# Designing a minibinder against a DUF503 protein

The target was a DUF503 domain-containing protein from Actinomycetota. Its binding site lay mainly across a set of β-strands, with mostly hydrophobic side chains in the middle and polar or charged ones around the edge.

Target sequence: MLVALERFDLRIPGCGSLKEKRHVVKTLTAAIRQKFNVSVAEVDHHDLWQRTTLGVSVVATDGYHAKRVLHEVEKLVDRWGEVEIIEAELSIHSPDD

Starting binder, 84 residues: GLEELMEELKKEMKEEIKDEDFPEFFEELIKELKEDEGEASEEERRKRLVQRLAIVLLYVEQKRRSSSSARRQRSLMRRQLRRQ

Co-folded model of the target and the binder:
Amino acid sequence: MLVALERFDLRIPGCGSLKEKRHVVKTLTAAIRQKFNVSVAEVDHHDLWQRTTLGVSVVATDGYHAKRVLHEVEKLVDRWGEVEIIEAELSIHSPDD
Amino acid sequence: GLEELMEELKKEMKEEIKDEDFPEFFEELIKELKEDEGEASEEERRKRLVQRLAIVLLYVEQKRRSSSSARRQRSLMRRQLRRQ
């Protein structure tokens, strides 16, 4: 069993309030959860209007499948017109080590 | 077992990261797992738990990076502004 984890550091250009930012993040994370069998949450920059960091995780029996799922998540995020990817960092973890 | 591990992890991270929002973030993630018990298989519940714990660890790492990075960025920005 493997855990694939991806960190998305995102910019939300043109966002003018924290309320607007929260709506963008909620809508994006809901879309990710709806489309993929993954866990997702905002893990940084909760108080900034034009920044957010999302964590996305998936468990799989092999790393190839896990990476493919996160690649599809990355495509969804990349096409999401309200955000820009500053950085995406993927890592693989084994509970056994 | 698992409940003790979760409590130990929560306690250690609370002291290390000094983030007043962390306990609420952690509790919300764990609460979702309890609500799934009556629906999902035991294997699926274990997978979801592992996924949520990975996000908790990412949260902790981000707080460390963000704090360090933010301080460094502010220092660099102030130096650049003075040069302008």
């Amino acid at each position: 069993m493997l855990v694939a984890l991806e960190r998305f550091d995102l910019r939300i250009p043109g966002c003018g309030s924290l309320k607007e930012k929260r709506h963008v993040v909620k809508t994006l994370t809901a879309a990710i959860r709806q489309k993929f069998n993954v866990s997702v949450a905002e893990v940084d920059h909760h108080d900034l209007w034009q920044r957010t960091t999302l964590g996305v995780s998936v468990v799989a029996t092999d790393g190839y499948h896990a990476k493919r799922v996160l690649h599809e998540v990355e495509k969804l995020v990349d096409r999401w017109g309200e955000v820009e990817i500053i950085e995406a960092e993927l890592s693989i973890h084994s509970p056994d080590d | 077992g698992l409940e003790e591990l979760m409590e130990e992890l929560k306690k250690e991270m609370k002291e290390e990261i000094k983030d007043e929002d962390f306990p609420e973030f952690f509790e919300e993630l764990i609460k979702e797992l309890k609500e799934d018990e009556g629906e999902a298989s035991e294997e699926e519940r274990r997978k979801r738990l592992v996924q949520r714990l990975a996000i908790v660890l990412l949260y902790v790492e981000q707080k460390r990076r963000s704090s360090s990075s933010a301080r460094r960025q502010r220092s660099l920005m102030r130096r650049q502004l003075r040069r302008q």

The binder's third helix lay along the site, reaching from target Val59 to target Asp44. Every replacement below was made in the binder, and each variant was compared with the parent sequence, the best design up to that point. All structures and changes in binding described here were predicted by computation, and none was measured.

## 1. Positions 50, 51 and 55

The first variant changed Val50 to Asn, Gln51 to Phe and Ile55 to Gln. The predicted effect was strongly negative, and no reliable complex emerged. Binder Gln51 had hydrogen-bonded to target Ser39 and the backbone of Val59, which a phenyl ring cannot do. The other replacements put polar amides where hydrophobic groups had covered target Val3, Val59 and Val40. Any of these mismatches could have contributed.

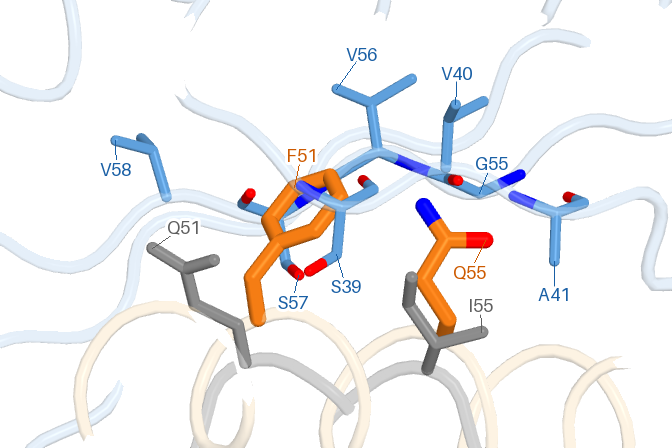
Gln51 to Phe and Ile55 to Gln, overlaid on the parent's pose near target Ser39, Val40 and Ser57, with old side chains gray, new ones orange and target residues blue. These views use one predicted model apiece and draw its polar contacts as dashes; only those that persist from model to model count as bonds in the text.

## 2. Positions 47, 54 and 55

Changing Lys47 to Ile, Ala54 to Gly and Ile55 to Leu was expected to help. Binder Ile47 met target Val59 as the lysine had, but with a wholly nonpolar side chain. Leu55 kept contact with target Ser39, Val40, Gly55 and Ser57 and added Val56, while Gly54 only grazed the surface. Better hydrophobic fit was a plausible cause, and this variant became the parent sequence.

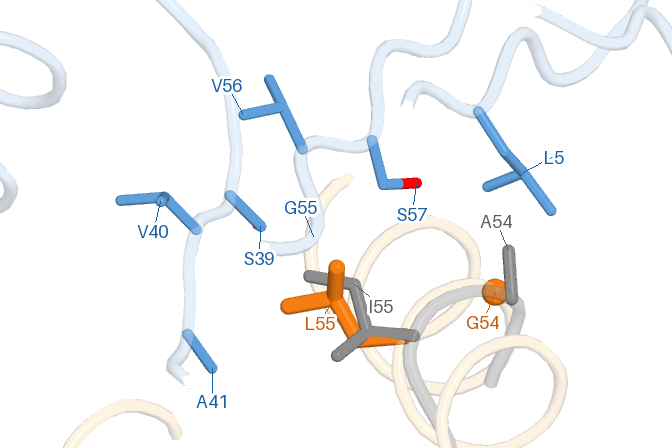
Ile55 to Leu and Ala54 to Gly beside target Leu5, Val40, Val56 and Ser57.

## 3. Positions 58, 59 and 78

Leu58 to Gln, Tyr59 to Ile and Arg78 to Val together were expected to hurt badly. The complex could not be modelled with confidence. Binder Leu58 had rested on target Leu5 and Gly55, and Tyr59 on target Val43 and His46; Arg78 had no consistent partner. A polar group over the sheet and the loss of a broad ring probably weakened this patch.

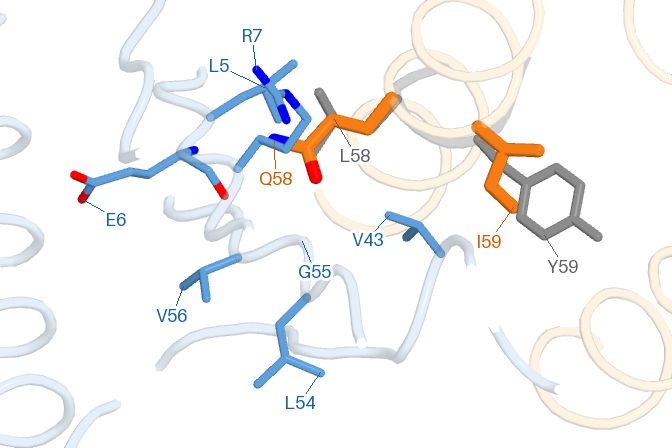
Leu58 to Gln and Tyr59 to Ile near target Leu5, Val43 and Gly55.

## 4. Positions 28, 58 and 65

Glu28 to Lys, Leu58 to Ile and Arg65 to Lys left predicted binding essentially unchanged. Binder Ile58 added contacts with target Arg7 and Val43, but Tyr59 lost target His46. Lys65 preserved the arginine's salt bridge to target Glu89, and position 28 stayed off the interface. The parent sequence was retained.

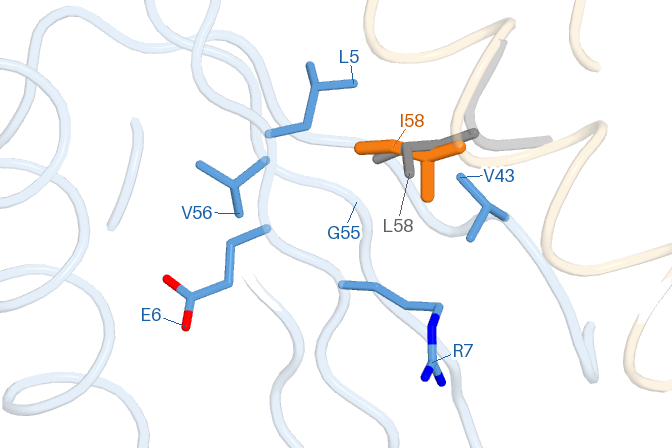
Leu58 to Ile among target Leu5, Arg7, Val43 and Gly55.

## 5. Positions 51 and 64

With Gln51 to Glu and Arg64 to Asn, the predicted effect was positive. Glutamate has the same reach as glutamine, and it kept the hydrogen bonds to target Ser39, Ser57 and Val59. Position 64 had no steady contact before or after. Elsewhere, binder Phe25 settled against target Val43, and Met77 against target Val3. The local contacts did not explain the gain, but both replacements were carried forward.

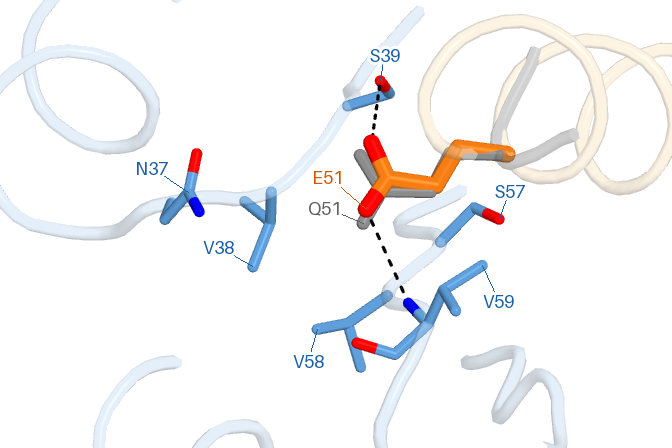
Gln51 to Glu beside target Ser39, Ser57, Val58 and Val59.

## 6. Positions 47 and 81

This variant, Ile47 to Arg with Leu81 to Tyr, was expected to hurt. Binder Arg47 still touched target Val59. Leu81, on the fourth helix, had nestled among target Met1, Leu2, Val3 and Pro95, whereas tyrosine made no lasting contact. Binder Met77 and Arg82 also lost target partners, suggesting that the larger ring loosened this helix.

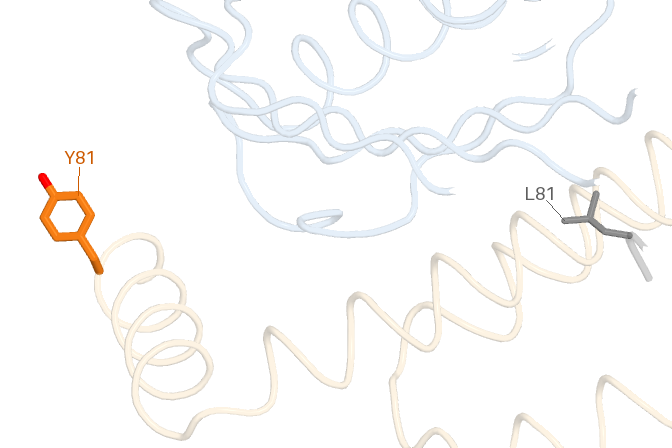
Leu81 to Tyr, with the parent overlaid on the new pose and no target residue near enough to draw.

## 7. Positions 59, 77 and 80

Tyr59 to Val, Met77 to Thr and Gln80 to Glu had a large negative predicted effect. Binder Val59 still reached target Val43 but not His46, and Thr77 lost the methionine's contacts with target Val3 and His93. Position 80 made no steady contact in either form. The binder shifted, and its Lys63 lost a salt bridge to target Asp44. The shorter side chains probably left too little support.

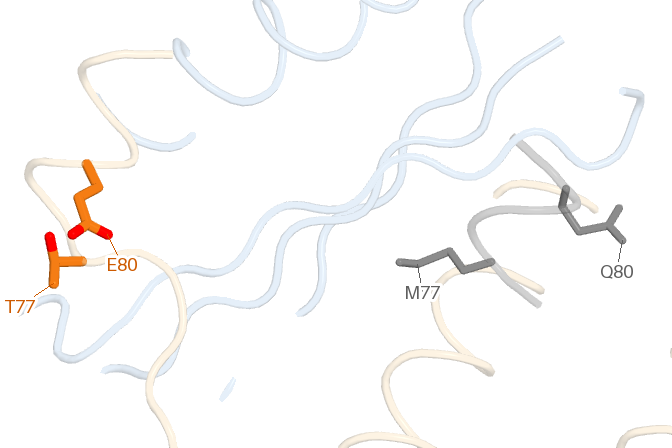
Met77 to Thr and Gln80 to Glu, with the parent overlaid on the new pose and no target residue within drawing range.

## 8. Positions 47, 55 and 81

Ile47 to Val, Leu55 to Val and Leu81 to Phe were expected to hurt considerably. Binder Val47 stayed on target Val59, but Val55 retained only target Ser39, apparently too short to cover the strands as leucine had. Phe81, like tyrosine earlier, lost its hold on the target. That argued against the ring's bulk or shape, rather than tyrosine's hydroxyl alone.

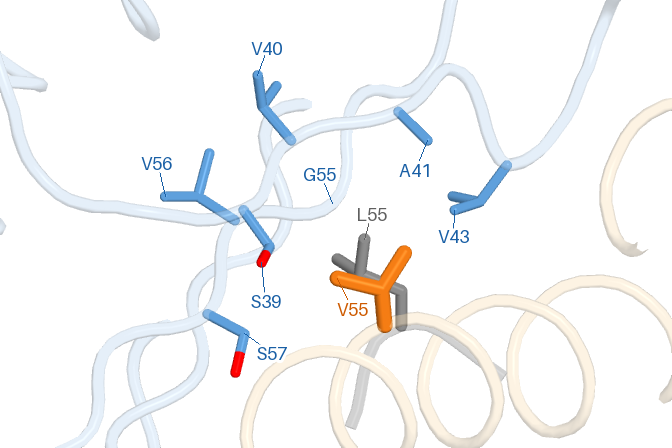
Leu55 to Val near target Ser39, Val40, Val56 and Ser57.

## 9. Positions 47 and 53

Returning Ile47 to Lys while changing Leu53 to Ile had a negative predicted effect. Binder Lys47 still lay against target Val59, and position 53 remained clear of the target, yet Met77 and Leu81 lost contacts. The result fitted a preference for isoleucine at 47, although a β-branched residue at 53 could also have disturbed the helix.

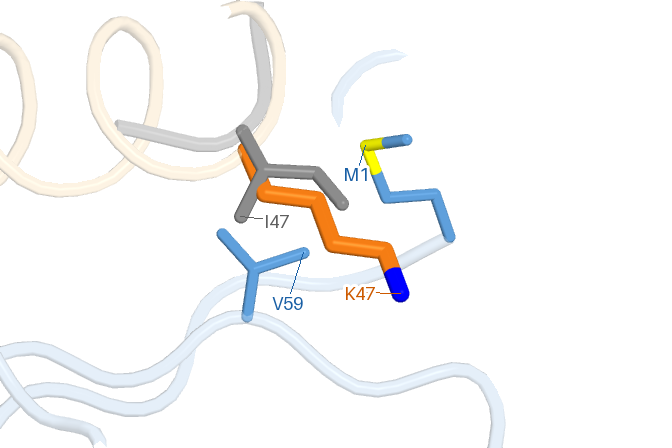
Ile47 to Lys beside target Met1 and Val59.

## 10. Positions 54, 57 and 78

For Gly54 to Trp, Leu57 to His and Arg78 to Ile, the predicted effect was severely negative. No dependable binding arrangement was found. Binder Gly54 had sat just above target Leu5 and Ser57, probably leaving no room for an indole. Histidine added polarity near target Leu5, and the arginine that now lay against target Ser94 and Pro95 was removed.

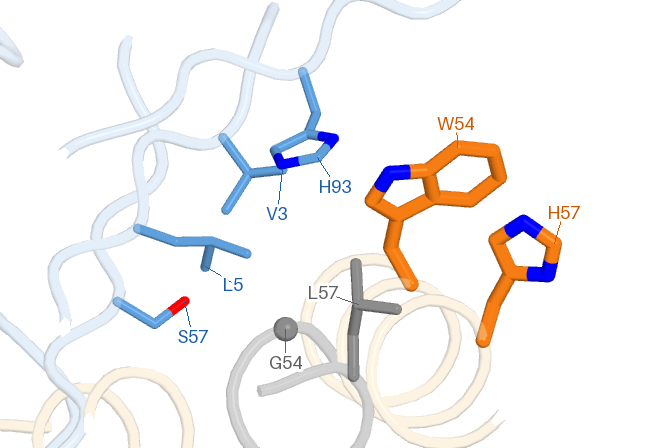
Gly54 to Trp and Leu57 to His, overlaid on the parent's pose near target Val3, Leu5, Ser57 and His93.

## 11. Positions 43, 63 and 65

Neutralizing charges through Glu43 to Gln, Lys63 to Leu and Arg65 to Gln was expected to hurt. Binder Lys63 and Arg65 had formed salt bridges with target Asp44 and Glu89, respectively, while Glu43 had only brushed target Met1. None of the new residues held a steady contact. Lost electrostatic attraction was a likely contributor.

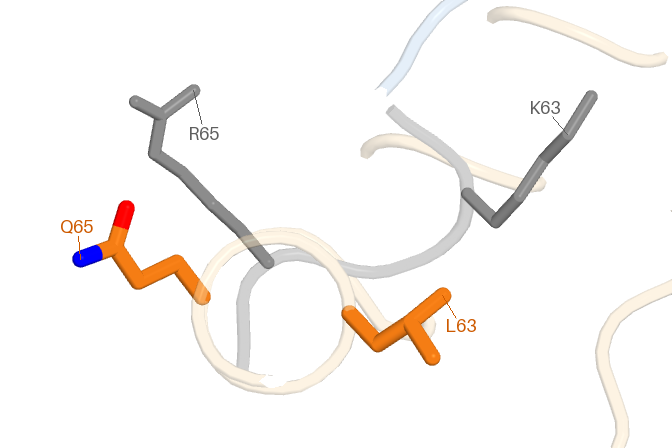
Arg65 to Gln and Lys63 to Leu, with the parent overlaid on the new pose and no target residue close enough to show.

## 12. Positions 25 and 78

The predicted effect of Phe25 to Met and Arg78 to Asp was negative. Binder Phe25 had pressed against target Ala41 and Val43, which methionine only skimmed. The short Asp78 lost target Ser94 and scarcely reached Pro95. Its charge may also have suited the target's acidic C-terminus poorly.

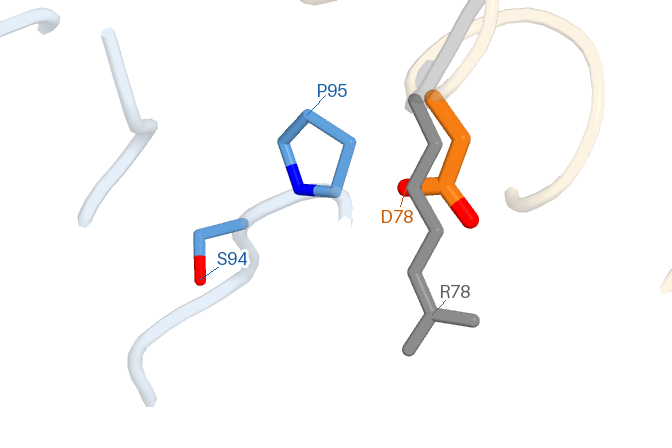
Arg78 to Asp beside target Ser94 and Pro95.

## 13. Positions 26, 58 and 62

Phe26 to Ile, Leu58 to Ile and Gln62 to Thr were expected to help. Binder Ile58 added target Arg7, and Leu57 settled onto target Leu5. Thr62 gave up the glutamine's hydrogen bond to target Asp44, and position 26 stayed off the interface. Because Ile58 had also appeared in the neutral variant 4, it could not simply take the credit. This became the parent sequence.

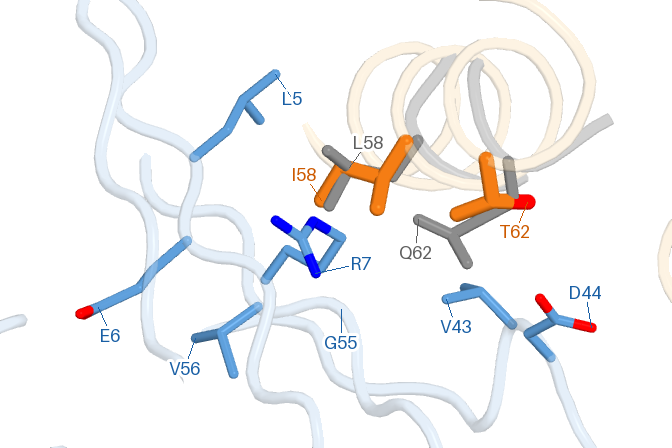
Leu58 to Ile and Gln62 to Thr near target Leu5, Arg7, Val43 and Asp44.

## 14. Positions 51 and 57

Glu51 to Trp with Leu57 to Phe was expected to hurt greatly, leaving no credible model of the complex. Tryptophan could not reproduce the carboxylate's hydrogen bonding to target Ser39 and the Val59 backbone. Phenylalanine may also have crowded target Leu5, where the leucine had rested.

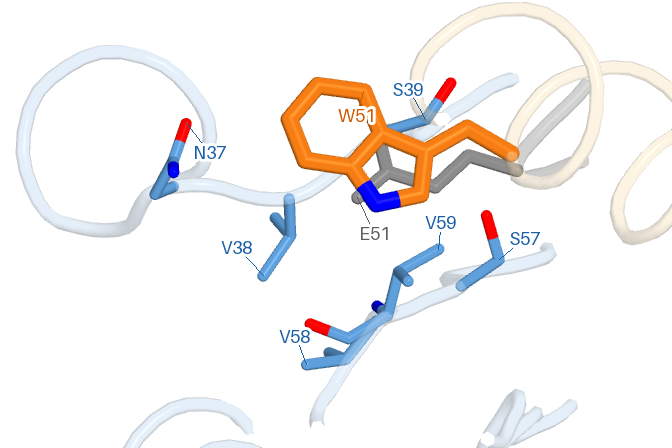
Glu51 to Trp near target Ser39, Ser57 and Val59.

## 15. Positions 51, 80 and 81

Glu51 to Asp, Gln80 to Asn and Leu81 to Glu gave a strongly negative predicted effect. The binder's placement became uncertain. Aspartate kept the charge but, one methylene shorter, may have fallen short of target Ser39 and Val59. Binder Gln80 had been peripheral, whereas Glu81 put a charge where leucine had met target Met1, Leu2 and Pro95. Shortening position 51 was therefore not the only suspect.

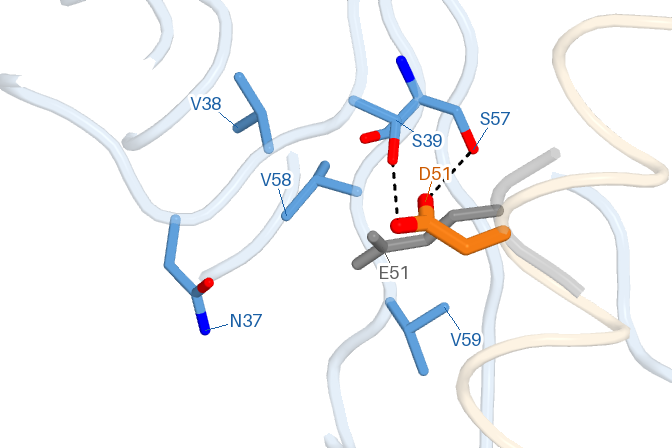
Glu51 to Asp near target Ser39, Ser57 and Val59.

## 16. Positions 63 and 84

Lys63 to Arg and Gln84 to Val were expected to help. Binder Arg63 kept the salt bridge to target Asp44 and added a hydrogen bond to His46, as its long, forked side chain allows. Val84 gave the binder's tail a hydrophobic contact with target Met1. These gains apparently outweighed the loss of binder Arg65's salt bridge to target Glu89, and both replacements were kept.

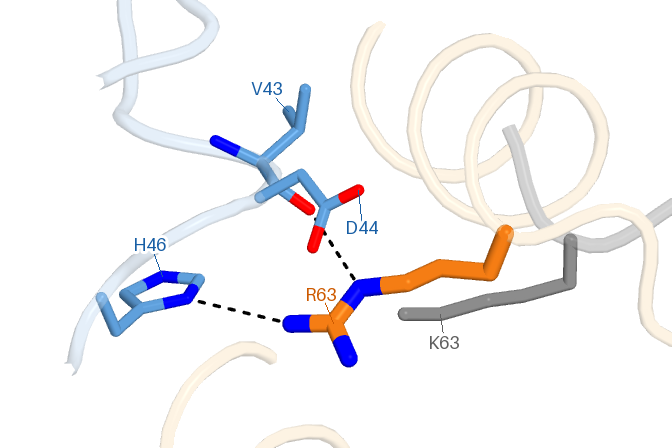
Lys63 to Arg beside target Val43, Asp44 and His46.

## 17. Positions 51 and 59

The predicted effect of Glu51 to Arg and Tyr59 to Arg was sharply negative. No trustworthy pose remained. At binder position 51, a hydrogen-bond acceptor became a longer donor, poorly suited to the glutamate's role at target Ser39 and Val59. At 59, a charged side chain displaced the ring covering target Val43.

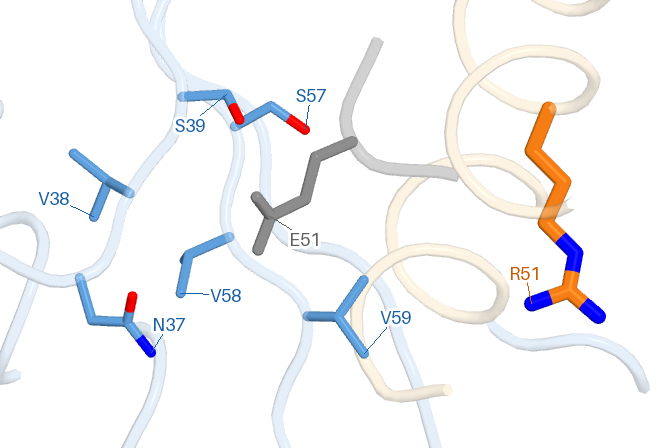
Glu51 to Arg near target Ser39, Ser57 and Val59.

## 18. Positions 20 and 62

Glu20 to Lys together with Thr62 to Val was expected to help. Binder Lys20 formed a salt bridge with target Asp47 where glutamate had lacked a steady partner, although binder Asp21 now sat near that same negative charge. Val62, similar in shape to threonine, kept its contact with target Asp44. The new charge pair was the most visible explanation, and both replacements were retained.

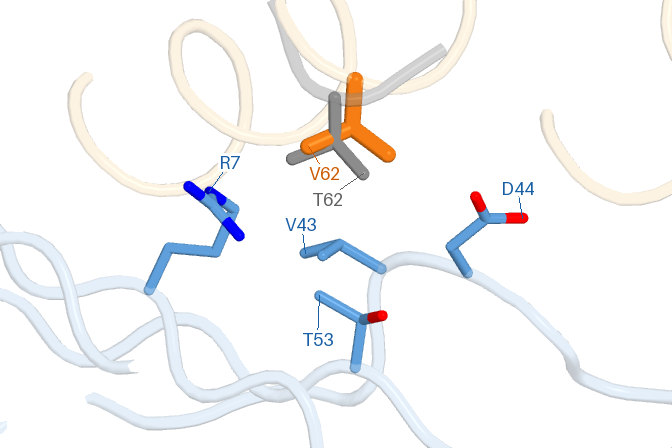
Thr62 to Val beside target Arg7, Val43 and Asp44.

## What the predictions favored

Variant 18 was the best design overall, with a confidently modelled interface and much better predicted binding than the starting binder.

Final sequence: GLEELMEELKKEMKEEIKDKDFPEFIEELIKELKEDEGEASEEERRIRLVERLGLVLIYVEVRNRSSSSARRQRSLMRRQLRRV

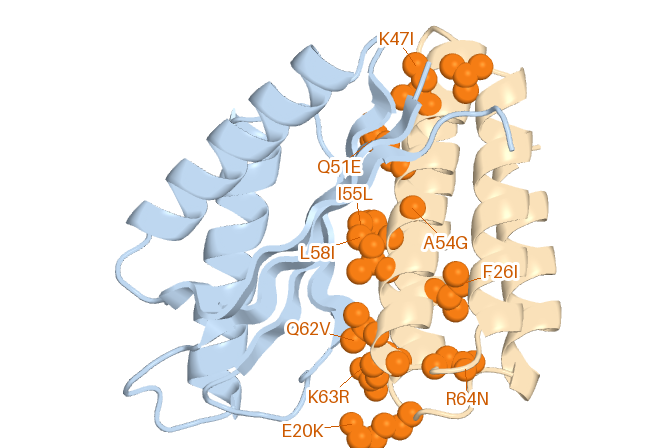
The final complex, with the target pale blue, the binder pale orange and side chains that differ from the start as orange spheres.

Because replacements came in groups, preferences at single positions remained inferences. Along the third helix, the predictions favored hydrophobic side chains over the target's strands: binder Ile47 and Val50 on target Val59, Leu55 across target Val40 and Val56, and leucine or isoleucine at 58 on target Leu5. Binder Tyr59 and Phe25 covered target Val43, and position 54 stayed small. Position 51 suited glutamate or glutamine, whose length and polarity matched target Ser39 and the Val59 backbone.

At the edges, the predictions favored positive charge, with binder Arg63 facing target Asp44 and Lys20 facing target Asp47. On the fourth helix, Met77, Arg78 and Leu81 held the target's chain ends, joined by Val84 on the tail.

The choices to avoid were those found in variants with weaker predicted binding: aromatic, shorter or positive residues at 51, bulk at 54, polar groups at 50, 55 or 58, shortened side chains at 55 or 77, loss of the ring at 59, and a ring or charge at 81.